# Nanobody variants against a NIPSNAP protein

The target was a NIPSNAP protein from Pseudomonadota, possibly a single domain of it.

Target sequence: MSNSLWIHYARPRPHWYRLSETERREKQARWDQLAKQAIQAGAARIGVYHIRGQHDFQTVELWHFPDAEAAFAHWANLTAAAYNEWFAFSNNIGLPLENSAYEHAGS

Starting nanobody, numbered sequentially along the chain: QVQLVESGGGLVQAGGSLRLACIASGRTPVLDLMAWFRQAPGKEREFVAAIEKFGGSKYYGESVKGRFTISRDNAKNTVYLQMNRLKPEDTAVYFCAADLVASPLRGQPDVYDFWGQGTQVTVSS

Predicted starting complex, target first:
Amino acid sequence: MSNSLWIHYARPRPHWYRLSETERREKQARWDQLAKQAIQAGAARIGVYHIRGQHDFQTVELWHFPDAEAAFAHWANLTAAAYNEWFAFSNNIGLPLENSAYEHAGS
Amino acid sequence: QVQLVESGGGLVQAGGSLRLACIASGRTPVLDLMAWFRQAPGKEREFVAAIEKFGGSKYYGESVKGRFTISRDNAKNTVYLQMNRLKPEDTAVYFCAADLVASPLRGQPDVYDFWGQGTQVTVSS
Repeated sequence: MSNSLWIHYARPRPHWYRLSETERREKQARWDQLAKQAIQAGAARIGVYHIRGQHDFQTVELWHFPDAEAAFAHWANLTAAAYNEWFAFSNNIGLPLENSAYEHAGS
Repeated sequence: QVQLVESGGGLVQAGGSLRLACIASGRTPVLDLMAWFRQAPGKEREFVAAIEKFGGSKYYGESVKGRFTISRDNAKNTVYLQMNRLKPEDTAVYFCAADLVASPLRGQPDVYDFWGQGTQVTVSS
């Protein structure tokens, strides 16, 4: 099984901080449920970190997904749940370096 | 299926100490969040402490802060609650809880998908 890496950088947008604590918790609950669904479907969250050495984002999450399609589906689900309204984010999907596209078998 | 089993409860005099353990067994996914709740008779379940797998961040309810310490042994899938300077008000059934995802909502019982059966702690005056 090929594991795809998902790198999720995030920073709350300024208006996130204007929400009440209750409102922030309700929105977070929606995204937490999506994370649980992804994990139940085979994803693994490897770690969550505060970032040093860059200024665009505050945190990074590292995940493994069964394949790139699963990572993209999680990304789409977050967007459909309005995550991008409250958080600026960037995602990268890493594929294993053992890519058969360059394996030419001269045999 | 995750199974959580608590141990270490019992009777102790006020001012004493107890150490609770909760072992996660079965075919378990990674449990990113593990916590302790307690419930006294006739009261709602109260958040006691939580610990995250990544970063080791620890969180405590206001009534136990400074007296209780949560820790975990990831190799054994075990979380501990060291309870010092116990008071009669700490008398309750203590429940271990766990979830797949660490959440800022860690103080709410509804966040946790997995629960132990509870262990009784009784603090006599």

All structures and binding outcomes here were computed, and none was measured.

## CDR1 and CDR3

The first variant was D32E/S103F, in the nanobody's CDR1 and CDR3. The starting design, the initial baseline, had no reliable placement on the target, so neither old residue had a known partner. The variant was predicted to bind worse. It too lacked a settled position, leaving no contacts to explain why.

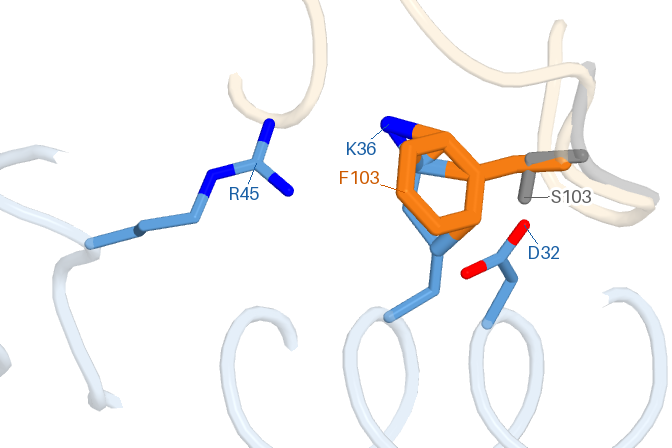
D32E/S103F is represented by S103F near target D32, K36 and R45, with the old side chain gray, the new one orange and target residues blue. Only one of the repeated predictions is pictured each time, with dashes for its possible hydrogen bonds; the text follows the consensus of the predictions, so the two can differ.

S103F/P104W put two aromatics into CDR3, again replacing residues without defined contacts. It was inferior by the score, and its placement remained too uncertain to suggest a cause.

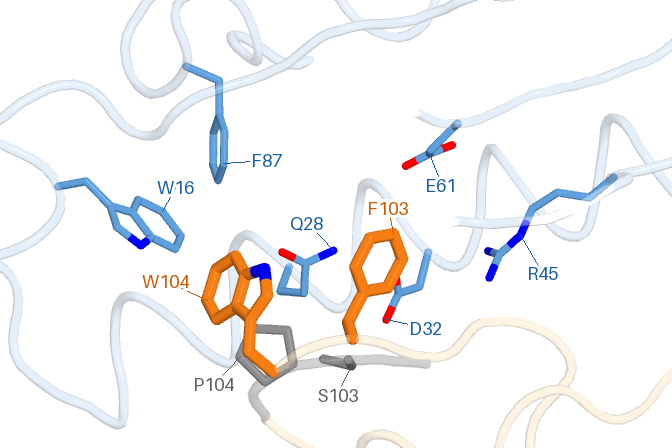
S103F/P104W with target residues including Q28, D32 and R45.

D32E/D110S lengthened a CDR1 acid and removed one from CDR3, neither with an established partner. This variant was predicted to bind far better and became the baseline. Binder E32 formed a salt bridge with target R45, while binder S110 made no lasting contact. Glutamate's extra reach may have helped, though neither swap was tested alone, and D32E had not sufficed alongside S103F.

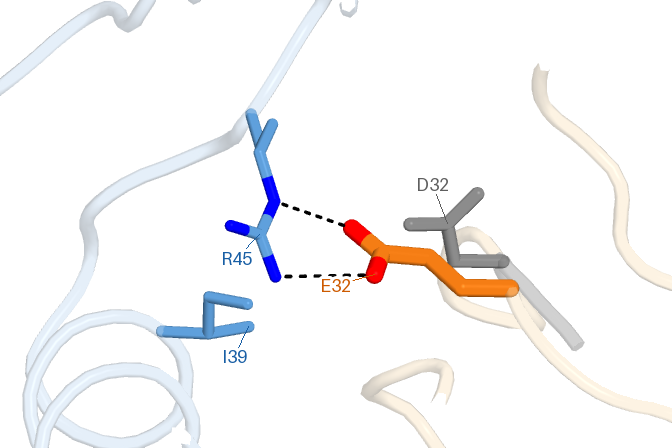
D32E beside target I39 and R45.

## The target strand and neighboring helix

E32D/F54R altered the R45 salt bridge and binder F54, a CDR2 residue lying along target strand residues R45, I46, G47 and V48. The pair was expected to reduce affinity greatly. No dependable binding position remained. A shorter acid might miss R45, and an arginine might be repelled by it.

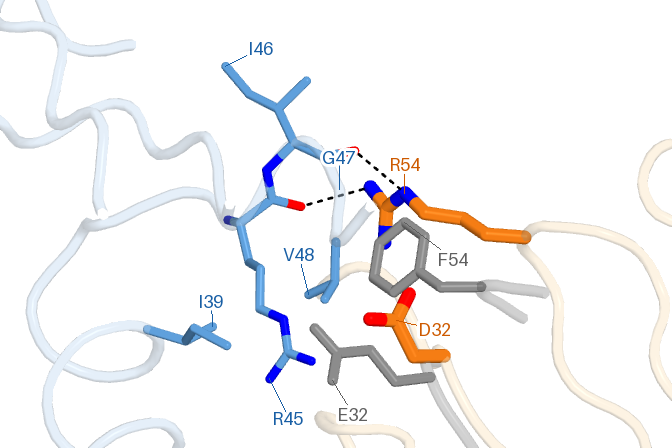
E32D/F54R with target I39 and the strand from R45 to V48.

E32D/L100F/L105I combined the shorter acid with two CDR3 swaps. Binder L100 had rested against target I39, and binder L105 against target R25 and A29. The result was far inferior by the score, with no clear docking arrangement. Both leucine replacements stayed hydrophobic, so shape may have mattered, but the shorter acid could equally have been responsible.

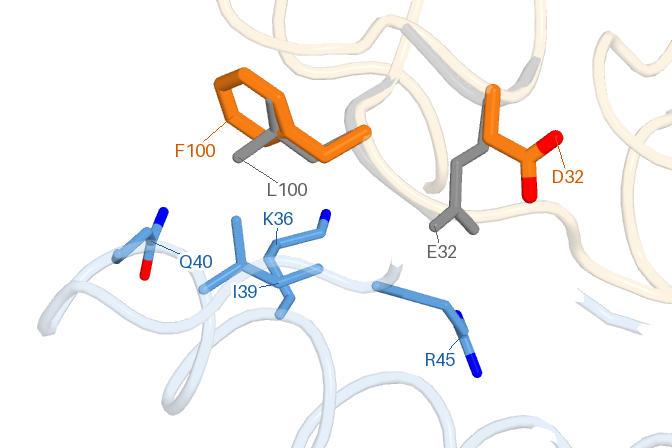
L100F and E32D near target K36, I39, Q40 and R45.

F54L/V101G/L105M changed the ring on the strand, the leucine beside target R25 and A29, and binder V101, which touched target D32, A35 and K36. Binding was predicted to be much worse. The model no longer placed the nanobody with confidence, perhaps because the trimmed side chains at 54 and 101 covered too little surface.

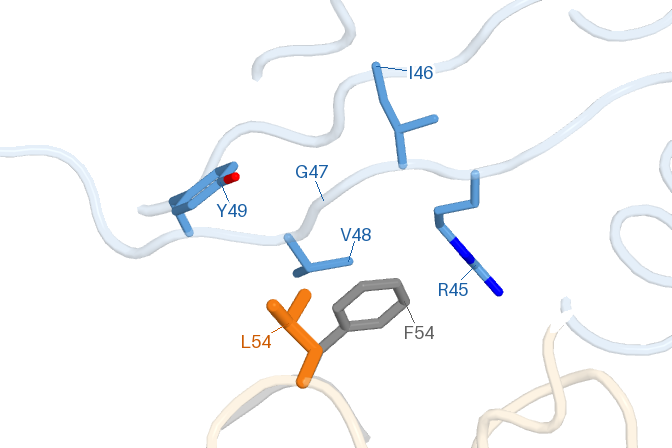
F54L against target R45 through Y49.

F54E/S103N replaced the same ring and a binder serine that only grazed target D32. These swaps were predicted to be very harmful, and the complex became uncertain. Despite the nearby target R45, an acid probably could not replace a flat, nonpolar face, although N103 may have contributed.

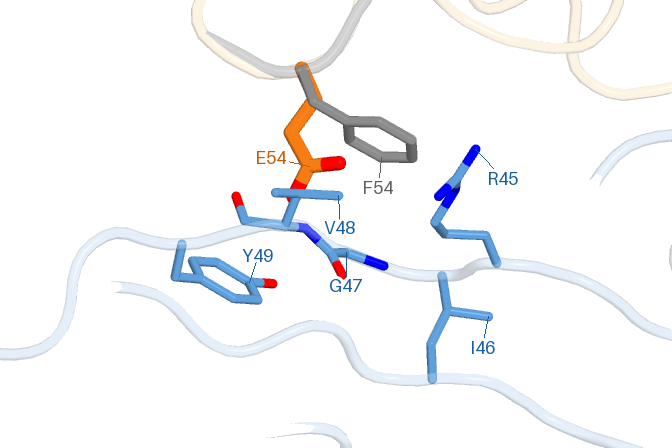
F54E beside target R45 through Y49.

L100Y changed only the binder leucine against target I39. It was expected to reduce affinity sharply. With no trustworthy placement left, the likely reading was that this spot on the helix suited a compact aliphatic side chain better than a bulky ring.

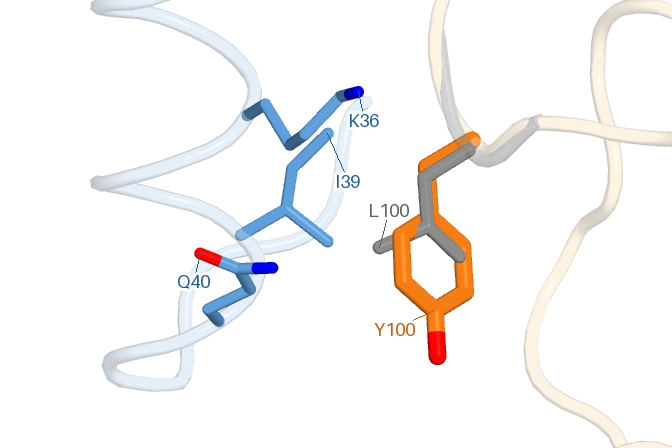
L100Y among target K36, I39 and Q40.

E32F/L105M replaced the acid paired with target R45 and the leucine touching target R25 and A29. The variant was predicted to bind far worse and had no well-defined position. Phenylalanine cannot form a salt bridge, a plausible cause, though the methionine's effect was not separated.

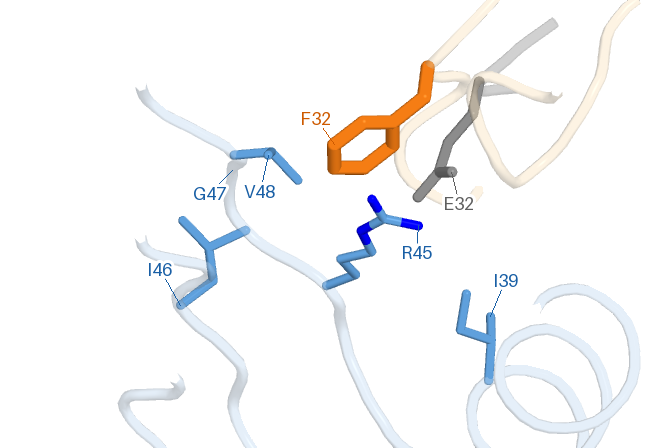
E32F with target I39 and R45 through V48.

## CDR3 along the target helix

D99Q/P104Q/D113V removed two binder aspartates, both salt-bridged to target K36, and a proline touching target R25 and Q28. By the score it was far inferior. The docking became unreliable, plausibly because the lysine had lost both countercharges.

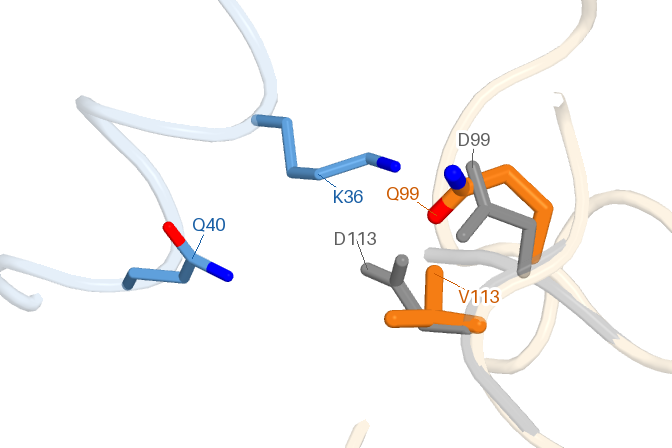
D99Q and D113V near target K36 and Q40.

S103A/D113Q removed just one of those K36 bridges, along with the serine's marginal contact with target D32. A large drop in affinity was expected, and no convincing placement emerged. This suggested that binder D99 alone was insufficient, although the lost serine hydroxyl may also have mattered.

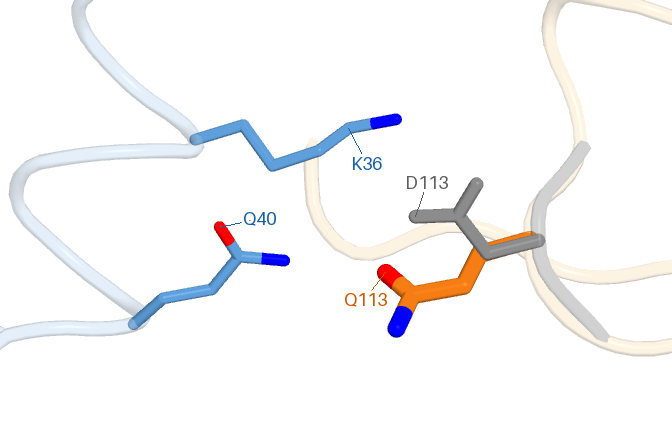
D113Q beside target K36 and Q40.

P104W alone replaced the binder proline beside target R25 and Q28. It was predicted to enhance affinity greatly and became the baseline. The tryptophan lay against target R24, R25 and Q28 and hydrogen-bonded to Q28. Binder S103 gained a hydrogen bond to target D32, while binder L105 and E32 made added contact with target Q28 and R45, respectively. The broad indole probably covered these long polar side chains better than proline could.

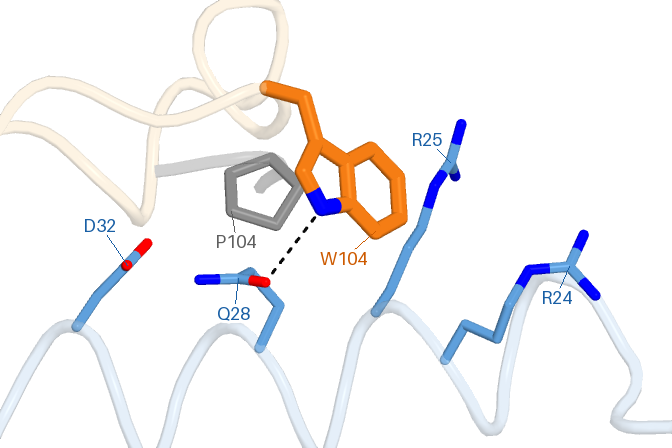
P104W with target R24, R25, Q28 and D32.

S103F then replaced the binder serine newly hydrogen-bonded to target D32. The swap was predicted to be very harmful. The nanobody's position became doubtful, perhaps because the ring gave up that bond and could not fit with its neighbors unchanged.

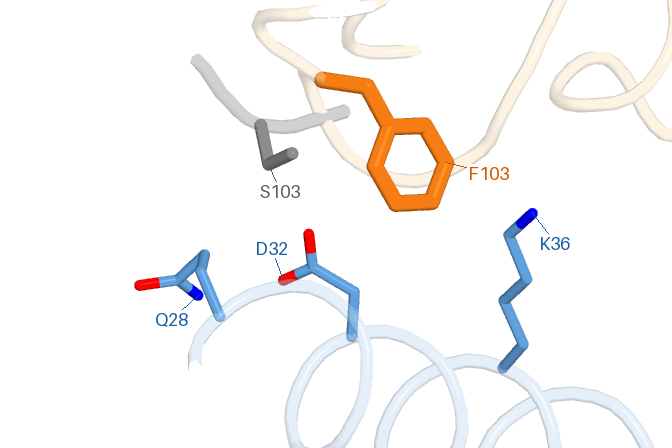
S103F near target Q28, D32 and K36.

P29Q/S103F/L105Q combined that swap with changes to a CDR1 proline lacking steady contacts and the leucine touching target R25, Q28 and A29. This variant was predicted to bind better and became the baseline. The nanobody shifted, setting its F103 against target D32, Q33 and K36. Binder Q105 only brushed target A29, binder Q29 had no persistent partner, and binder W104 lost target R24 and Q28. Meanwhile, binder R27 gained hydrogen bonds to the backbone of target I39, G42 and A43. One or both glutamines apparently permitted an arrangement that accommodated the ring.

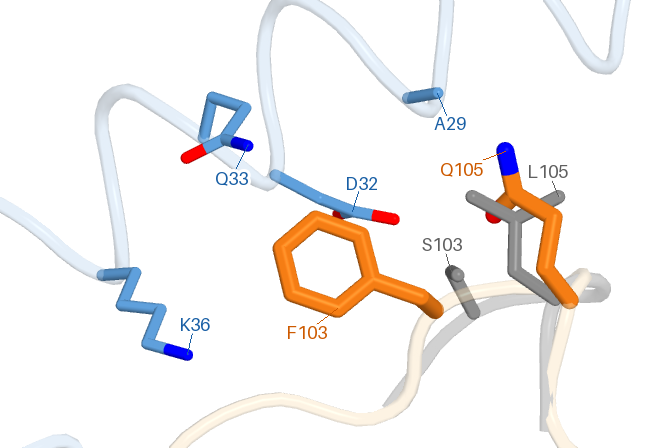
S103F and L105Q with target A29, D32, Q33 and K36.

F103L replaced the ring spanning target D32, Q33 and K36. It was inferior by the score. Leucine reached only target D32, suggesting that the shifted arrangement benefited from the broader aromatic surface.

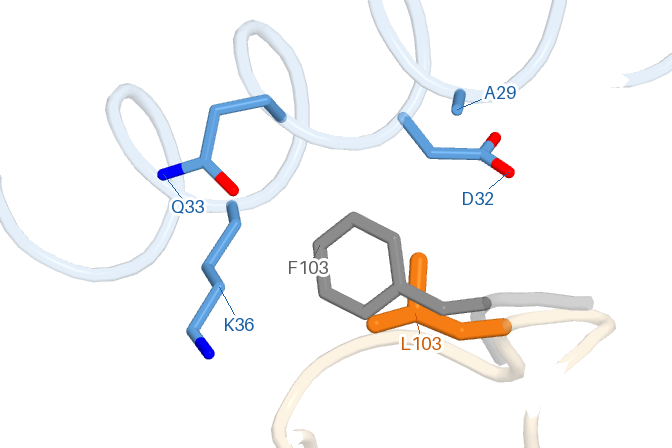
F103L beside target A29, D32, Q33 and K36.

## The end of the helix and adjoining loop

V30A/V101A trimmed two binder valines: V30 in CDR1 touched target I39 and A44, and V101 touched target D32, A35 and K36. The pair was expected to reduce affinity. Binder A30 scarcely reached I39, and binder A101 kept only K36. A new hydrogen bond from binder K53 to the backbone of target R45 apparently did not offset the lost packing.

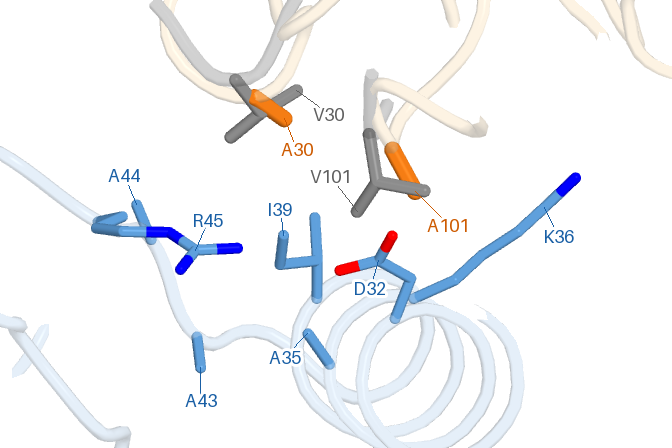
V30A/V101A with target residues including D32, A35, K36, I39 and A44.

R27A removed the CDR1 arginine that touched target G42 and hydrogen-bonded to the backbone of I39, G42 and A43. Binding was predicted to be far worse. The alanine held no stable contact, binder V30 lost target I39 and A44, and binder E32 lost its packing against target R45. Binder Q29 picked up target I39, including a backbone hydrogen bond. The arginine had probably anchored CDR1 by engaging exposed carbonyls at the helix end.

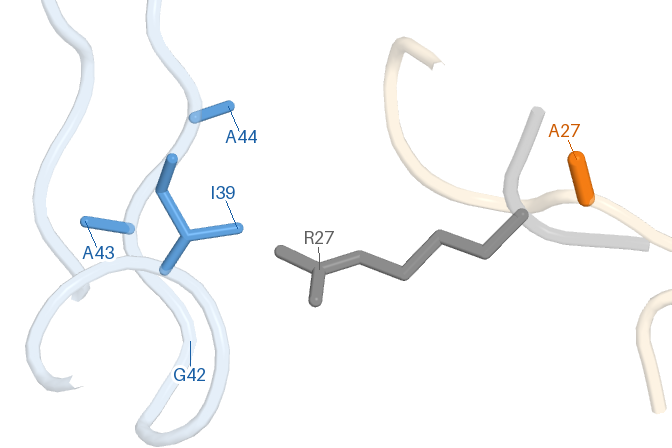
R27A near target I39, G42, A43 and A44.

## The complete interface

The best design overall carried P29Q/D32E/S103F/P104W/L105Q/D110S. It was predicted to bind far better than the start, with a confidently modelled interface.

Final sequence: QVQLVESGGGLVQAGGSLRLACIASGRTQVLELMAWFRQAPGKEREFVAAIEKFGGSKYYGESVKGRFTISRDNAKNTVYLQMNRLKPEDTAVYFCAADLVAFWQRGQPSVYDFWGQGTQVTVSS

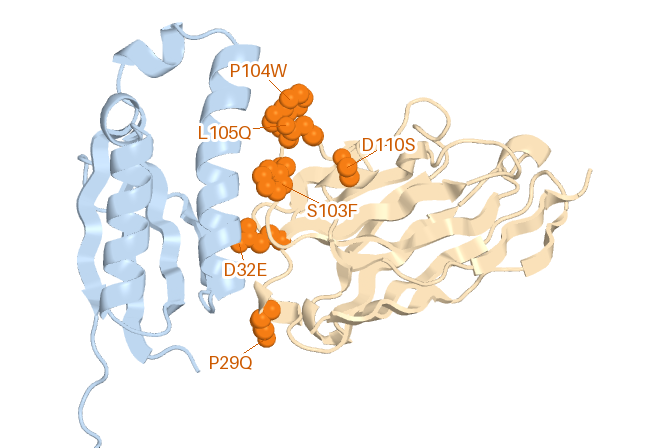
The final complex, with the target pale blue, the nanobody pale orange and the changed side chains as orange spheres.

The predictions favor a binder that grips the target helix around K36 and I39, the following loop and the strand beginning at R45. Its charged anchors are R27 for the backbone at the helix end, E32 for target R45, and D99 and D113 for target K36. Its nonpolar contacts come from F54 along the strand, compact V30, L100 and V101 around target A35 to A44, and W104 against target R25. Single swaps support binder R27, L100, F103 and W104 most directly, while the other assignments rest on contacts and combined swaps.

The predictions argue against removing those charges, shortening E32, replacing F54, shrinking the valines together or putting a ring at binder position 100. Phenylalanine at binder position 103, facing target D32, Q33 and K36, is favored only conditionally, in the shifted arrangement seen with P29Q and L105Q.